The surface that this nanobody covered had two parts: one face of a helix, and a strand running into a loop, with further contacts nearby. It belonged to the UPF0102 protein BWI96_20670 from Cytophagales. Every structure and binding effect here was inferred by computation, and none was observed experimentally.

The target sequence was: MKPIVGFTFKSCHLSFTFHQPTLNFVLTTTQLGQKGEALAAQILQAKGYEIIHQNYRAGRAEIDLIARKDDWILFVEVKTRTNLSYGYPESFVSPKKIERIKKAADQFVYETNWRGNIRFDVIAISMSRTKTEIEHFEDAL

The starting nanobody was: EVQLVESGGGLVQAGGSLRLSCVASGIDIEYENMAWYRQPPGNERDWVATIADGLTLYADSVKGRFTVSRDNAKNTLYLQMNSLEPEDTATYYCWDLWLDIWGQGTLVTVSS

Predicted starting complex, target first:
Amino acid sequence: MKPIVGFTFKSCHLSFTFHQPTLNFVLTTTQLGQKGEALAAQILQAKGYEIIHQNYRAGRAEIDLIARKDDWILFVEVKTRTNLSYGYPESFVSPKKIERIKKAADQFVYETNWRGNIRFDVIAISMSRTKTEIEHFEDAL
Amino acid sequence: EVQLVESGGGLVQAGGSLRLSCVASGIDIEYENMAWYRQPPGNERDWVATIADGLTLYADSVKGRFTVSRDNAKNTLYLQMNSLEPEDTATYYCWDLWLDIWGQGTLVTVSS
Repeated sequence: MKPIVGFTFKSCHLSFTFHQPTLNFVLTTTQLGQKGEALAAQILQAKGYEIIHQNYRAGRAEIDLIARKDDWILFVEVKTRTNLSYGYPESFVSPKKIERIKKAADQFVYETNWRGNIRFDVIAISMSRTKTEIEHFEDAL
Repeated sequence: EVQLVESGGGLVQAGGSLRLSCVASGIDIEYENMAWYRQPPGNERDWVATIADGLTLYADSVKGRFTVSRDNAKNTLYLQMNSLEPEDTATYYCWDLWLDIWGQGTLVTVSS
């Protein structure tokens, strides 16, 4: 195993390198986001979380992943980039998006009558042709 | 054209072992981010394991029992499945993340 620490941020930080082939594909933002969400779900499952929803919608708001482990539910925003320009912290979710995510989470909690703990996490993914780095920021919103 | 072809599935008793193969053509798997998924009868596909250069990840339900690996000379991805349980019954698929392509699947049936 060859873990590589990417950008260092607060909370929990997991970095590893995938060597991507040189096959040149032009990906749309949507395609890149879908690949990022698949990786984020795998990371959460490797940590023992069950994926409850992908792309949960409540009104205008969407939560990329909802995951559960024990008495915790995580509402996870996945941010995917093709490079590491200007750092992960500046790419965090806007205040308006945070408000929408929290409203959608409130709806989910109401619909399921959830009485356990909740947390809002970000998983940041940088994907390039030669490597992929993943960082999980716990309680980051 | 890029193709992934799984094989090695079959009927096995609980507690037994199988090794699945996924042969790739049209790409070199050495540098790919690849995964195994499985689809139990009547259910959606579930992630099983992922392999990339220097890193493997496993779903909690298979940790310690399954091992993903690859043989670059044969351009083949493997899933070694040990201590099989009836709940491991599924069609197993290999998947390439970057290309978003799947194999046709190979059926594994674990009898009690």

Numbering ran sequentially along each chain, without an antibody scheme. Initially, the binder's framework residues Tyr37 and Trp47 met the target helix around Gln42, its CDR1 and CDR2 loops reached the target's Phe16 to Pro21, and CDR3 lay against the target's Lys35, Leu39 and neighbouring residues. Each trial made two replacements in the binder and was compared with the reference, meaning the best design up to that point.

We begin with the trial of arginine in place of Tyr58 and isoleucine in place of Leu97, which hurt predicted binding badly. In CDR3, Leu97 had rested against the target's Lys35 and Leu39, while Tyr58, in CDR2, only grazed the helix. The variant could not be placed reliably. Isoleucine branches closer to the backbone and may have fitted poorly, though arginine could also have been responsible.

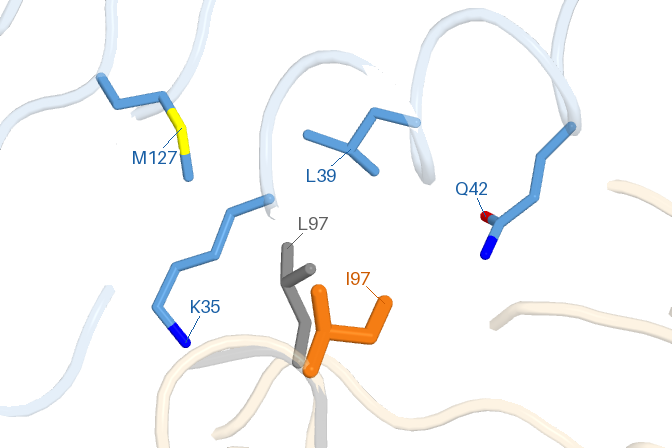
Isoleucine in place of Leu97, overlaid on the earlier pose near Lys35 and Leu39, with the old side chain gray, the new one orange and target residues blue. Each close-up shows one of several predicted models, with close polar atoms joined by dashes; only those that persist from model to model count as bonds in the text.

For modelled binding, valine in place of Gly54 with tyrosine in place of Trp98 was very detrimental. Gly54 had no lasting contact, but Trp98 had covered the target's Leu27 and Met127. No dependable complex emerged, perhaps because a smaller ring covered less of that greasy patch, or because CDR2 needed glycine's flexibility.

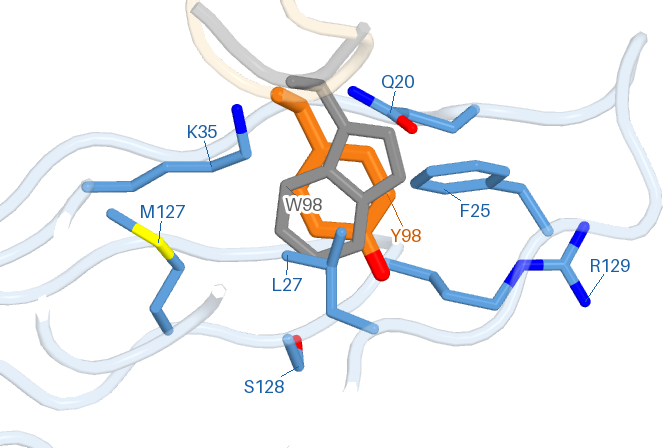
Tyrosine in place of Trp98, near the target's Leu27, Lys35 and Met127.

Introduced together, glutamate in place of Tyr58 and leucine in place of Trp98 were a predicted setback. Tyr58's light helix contacts and Trp98's broader ones gave way to an uncertain arrangement. Leucine was hydrophobic too, but may have lacked the necessary area.

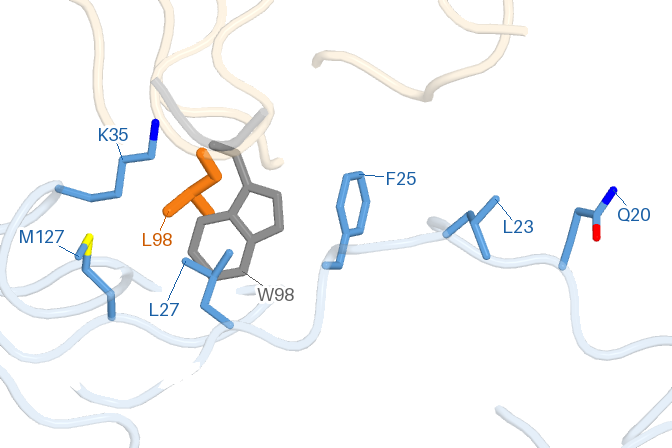
Leucine in place of Trp98, near the target's Leu23, Leu27 and Met127.

With glycine in place of Leu57 and tyrosine in place of Leu97, affinity was expected to fall sharply. The leucines had touched opposite ends of the target's helical patch, at Ala46 and at Lys35 and Leu39 respectively. The binder found no settled position, and deleting the side chain at 57 was one plausible cause.

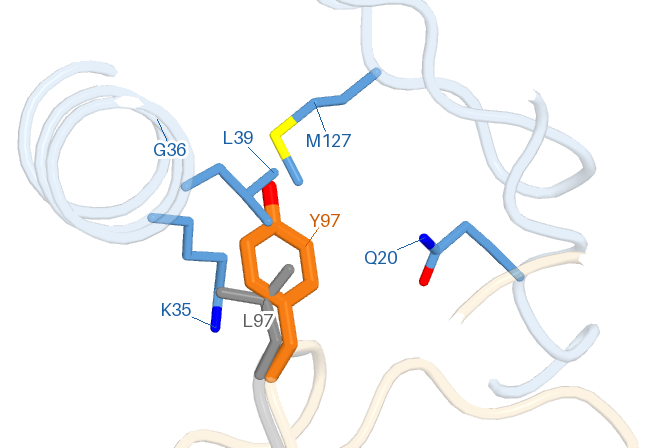
Tyrosine in place of Leu97, overlaid near the target's Lys35 and Leu39.

Computed binding under proline in place of Tyr31 and aspartate in place of Leu57 was severely impaired. CDR1's Tyr31 had leaned on the target's His19, and Leu57 on its Ala46. With no trustworthy pose to inspect, both a constrained loop and a charge against nonpolar helix surface remained possible explanations.

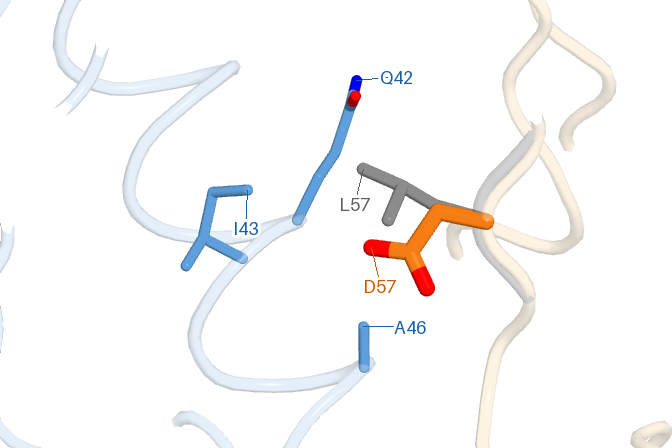
Aspartate in place of Leu57, overlaid near the target's Gln42, Ile43 and Ala46.

The predicted outcome for serine in place of Asp28 and phenylalanine in place of Leu97 was a gain. Position 28, in CDR1, made no regular contact either way. Phe97 kept leucine's contacts, including the backbone hydrogen bond to the target's Lys35, and also reached its Phe18, suggesting that the ring bridged helix and strand. The pose shifted: Trp98 met Phe18 too, and the binder's Asp60 gained a backbone bond to the target's Gln45, while Leu57 lost its close fit with Ala46. This pair entered the reference, with neither replacement tested alone.

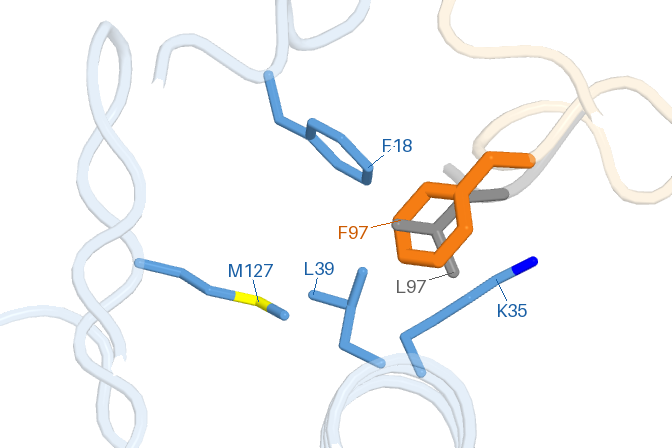
Phenylalanine in place of Leu97, beside the target's Phe18, Lys35 and Leu39.

Arginine in place of Ala52 with asparagine in place of Asp53 did great harm to modelled binding. In this reference, CDR2's Ala52 skimmed the target's Thr17 and Phe18, and Asp53 hydrogen-bonded to its His19. No convincing complex remained. Arginine may have crowded the strand, or neutral asparagine may have suited the histidine less well.

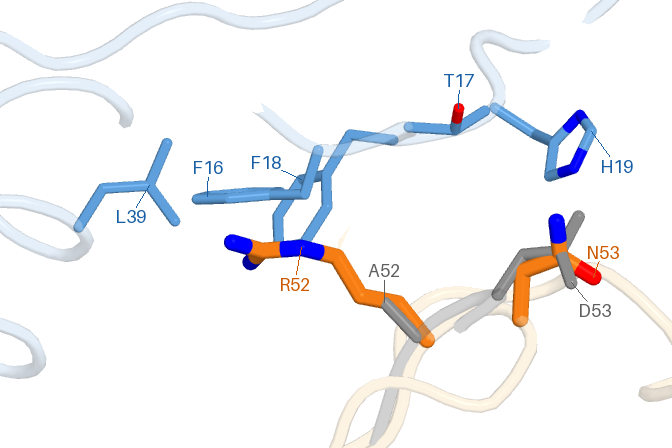
Arginine in place of Ala52 and asparagine in place of Asp53, overlaid near the target's Phe18 and His19.

As far as predicted binding went, glutamate in place of Asp53 with aspartate in place of Phe97 was highly detrimental, leaving the arrangement unresolved. Glutamate lengthened the partner of the target's His19, while aspartate put a charge where a ring had met the target's Phe18 and Leu39. Burying that charge would probably have been costly.

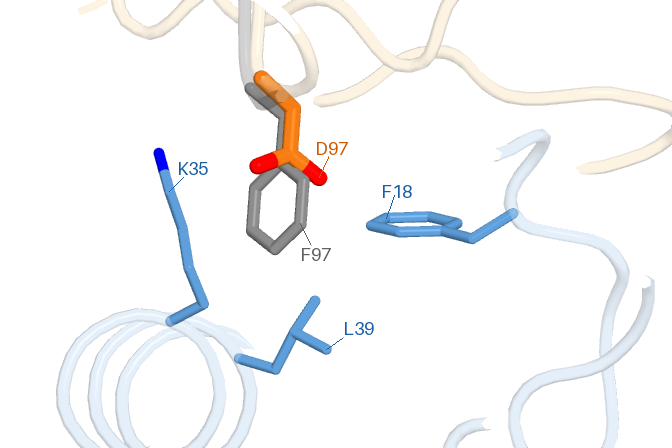
Aspartate in place of Phe97, overlaid near the target's Phe18, Lys35 and Leu39.

Glutamate in place of Ala52 and aspartate in place of Trp98 were a major computed setback. Trp98 had now spanned the target's Phe18 through Pro21 and Leu27, bonding to the backbone of His19. The variant had no reliable placement. A small acid could hardly have supplied that coverage, and glutamate may have been too bulky beside the strand.

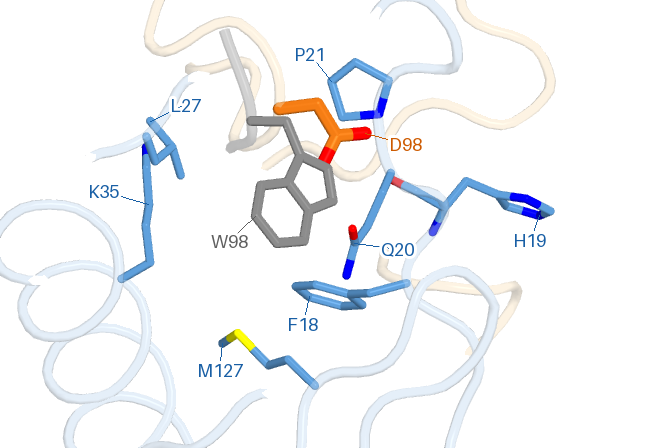
Aspartate in place of Trp98, overlaid near the target's Phe18, Pro21 and Leu27.

Given tryptophan in place of Asn33 and lysine in place of Leu57, expected affinity dropped steeply. CDR1's Asn33 had lain against the target's Phe18, and Leu57 had brushed its Ile43 and Ala46. The geometry became uncertain, possibly through excess bulk at the first site or charge at the second.

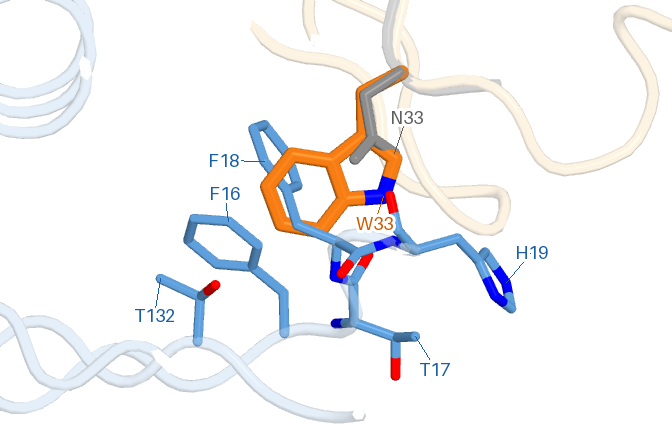
Tryptophan in place of Asn33, overlaid near the target's Phe16, Phe18 and His19.

Under arginine in place of Leu55 and threonine in place of Tyr58, predicted binding improved. In CDR2, Arg55 kept leucine's contact with the target's Phe16, as its long side chain readily could, and Thr58 still grazed the target's Ala46. Elsewhere, the binder's Asp46 gained a hydrogen bond to the target's Gln45, and Leu57 reached Phe16. The benefit may therefore have been indirect. Both replacements joined the reference.

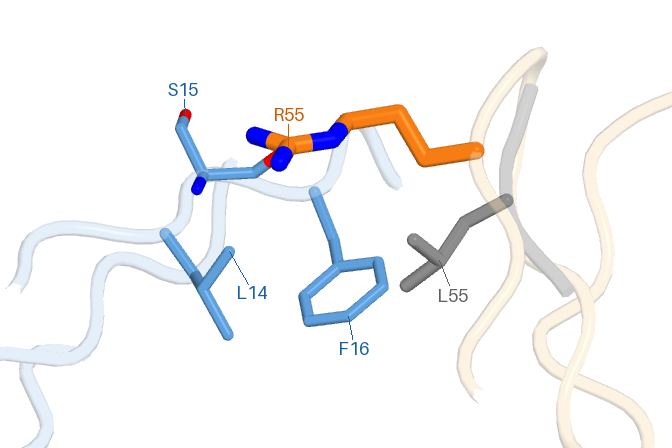
Arginine in place of Leu55, beside the target's Leu14, Ser15 and Phe16.

The modelled result for alanine in place of Leu57 and leucine in place of Trp98 was a heavy loss. Leu57 had linked the target's Phe16 and Ile43, while Trp98 covered its Phe18, Phe25 and Leu27. Shrinking both presumably removed too much hydrophobic contact, and no clear pose survived.

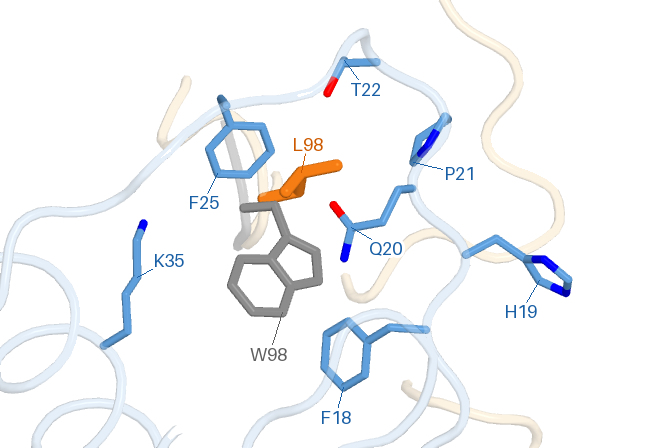
Leucine in place of Trp98, overlaid near the target's Phe18, Pro21 and Phe25.

Valine in place of Ala52 with tyrosine in place of Leu57 hurt computed binding. The binder sat differently, with Val52 against the target's Thr132 and Tyr57 against its Ile43, Ala46 and Ile134. Both positions had lost the target's Phe16, suggesting that extra bulk displaced CDR2 from the strand.

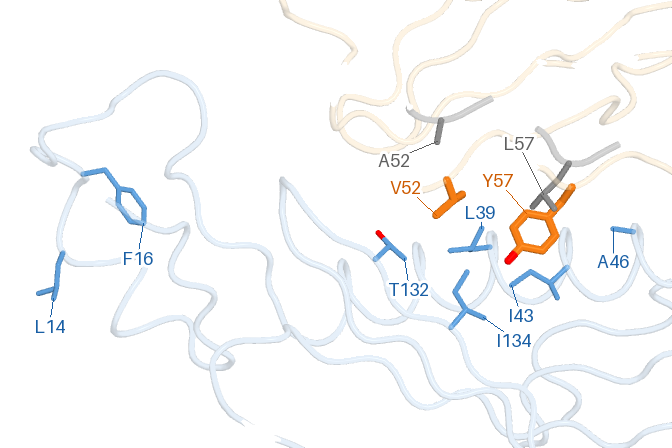
Tyrosine in place of Leu57 and valine in place of Ala52, near the target's Phe16, Ile43 and Thr132.

For predicted binding, valine in place of both Leu57 and Thr58 was strongly detrimental, and the complex was poorly defined. Thr58 had scarcely met the target's Ala46, so the likelier explanation was that Val57 fell short of spanning the target's Phe16 and Ile43.

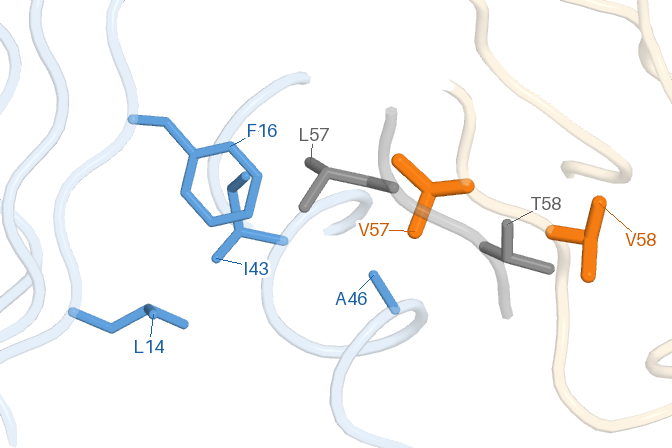
Valine in place of Leu57 and Thr58, near the target's Phe16, Ile43 and Ala46.

Introducing arginine in place of Ala52 and tyrosine in place of Leu99 was a large modelled setback. Ala52 had nestled against the target's Phe16, whereas CDR3's Leu99 by now had no persistent partner. The binder could not be positioned with confidence, again consistent with limited room at 52.

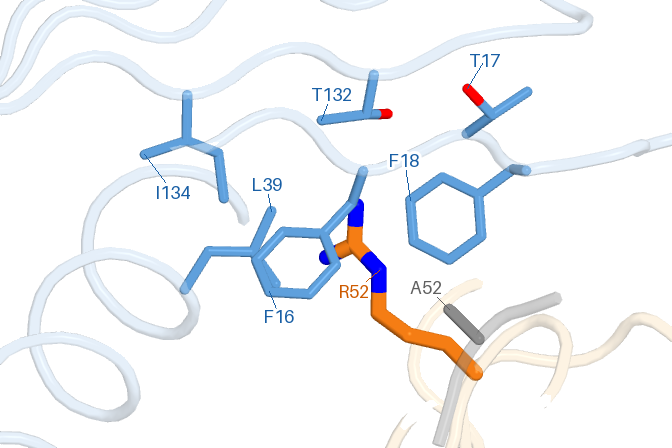
Arginine in place of Ala52, near the target's Phe16, Thr17 and Phe18.

With alanine in place of Leu57 and isoleucine in place of Trp95, affinity was expected to decrease greatly. CDR3's Trp95 had only skirted the target's Lys35 and Gln42. No credible pose resulted, and losing leucine's reach to the target's Phe16 and Ile43 was again a reasonable suspect.

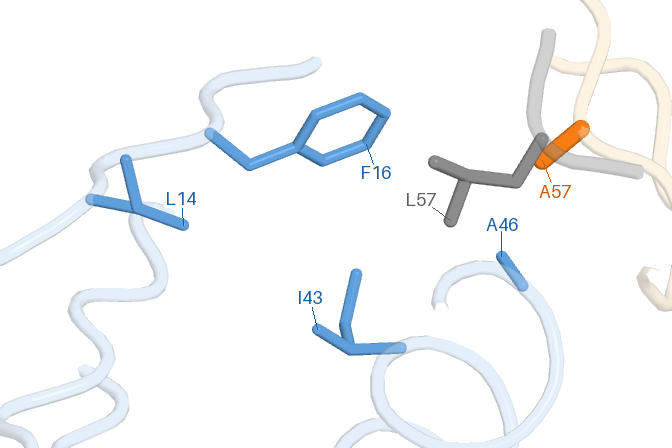
Alanine in place of Leu57, near the target's Phe16, Ile43 and Ala46.

Predicted binding under threonine in place of Ser28 and glutamate in place of Arg55 was preserved. Position 28 stayed uninvolved, and Glu55 still met the target's Phe16, suggesting that charge mattered little there. Asn33 gained a bond to the target's His19 backbone and Leu57 added helix contacts, without a net benefit, so the reference stood.

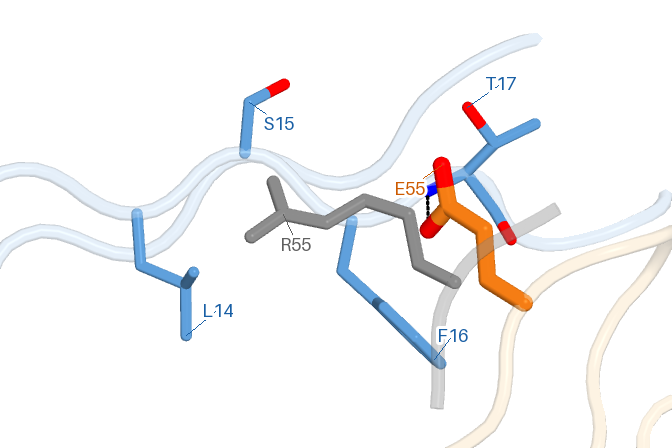
Glutamate in place of Arg55, beside the target's Ser15, Phe16 and Thr17.

The computed outcome for histidine in place of Trp95 and methionine in place of Leu99 was a gain. His95 gave up tryptophan's faint contacts, and Met99 just reached the target's Phe25, which hardly explained the result. Elsewhere, Asp53 traded the target's Thr17 for Phe18 and hydrogen-bonded to both the backbone and side chain of His19, while Tyr31 lost His19 and Asn33 lost Phe18. This pair was carried forward.

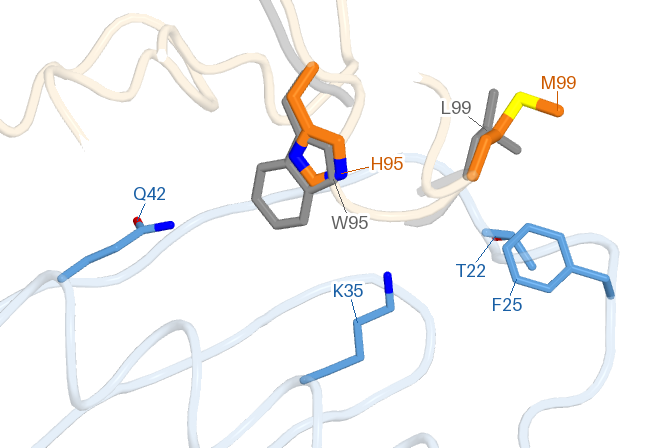
Methionine in place of Leu99 and histidine in place of Trp95, near the target's Phe25, Lys35 and Gln42.

That design was the best overall, predicted to bind far better than the start, with a confidently modelled interface. It carried Ser28, Arg55, Thr58, His95, Phe97 and Met99.

Its sequence was: EVQLVESGGGLVQAGGSLRLSCVASGISIEYENMAWYRQPPGNERDWVATIADGRTLTADSVKGRFTVSRDNAKNTLYLQMNSLEPEDTATYYCHDFWMDIWGQGTLVTVSS

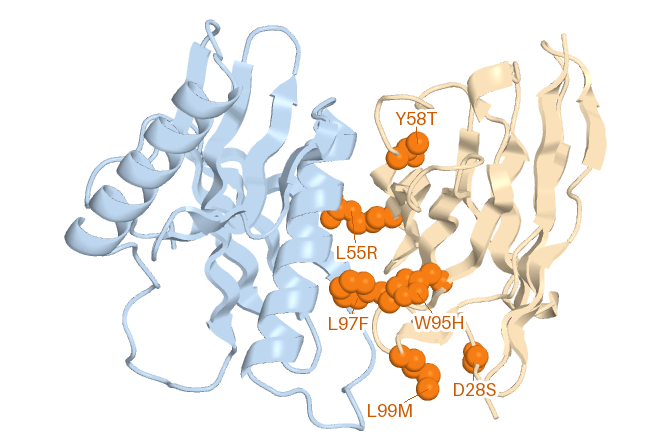
The final complex, with the target pale blue, the binder pale orange and the changed side chains as orange spheres.

So what did this target want? Allowing for the paired replacements, the predictions favored phenylalanine at binder position 97 against the target's Lys35 and Leu39, and tryptophan at 98 over its Leu23, Leu27 and Met127. In CDR2, they favored a small alanine at 52 beside the target's Phe18, aspartate at 53 bonded to its His19, and leucine at 57 between its Phe16 and the helix. Position 55 accepted long side chains of either charge. The binder's Tyr37, Trp47 and Thr50, never varied, held the helix around the target's Gln42. The predictions argued against enlarging 52, shrinking 57 or 98, and placing charge at 57, 97 or 98.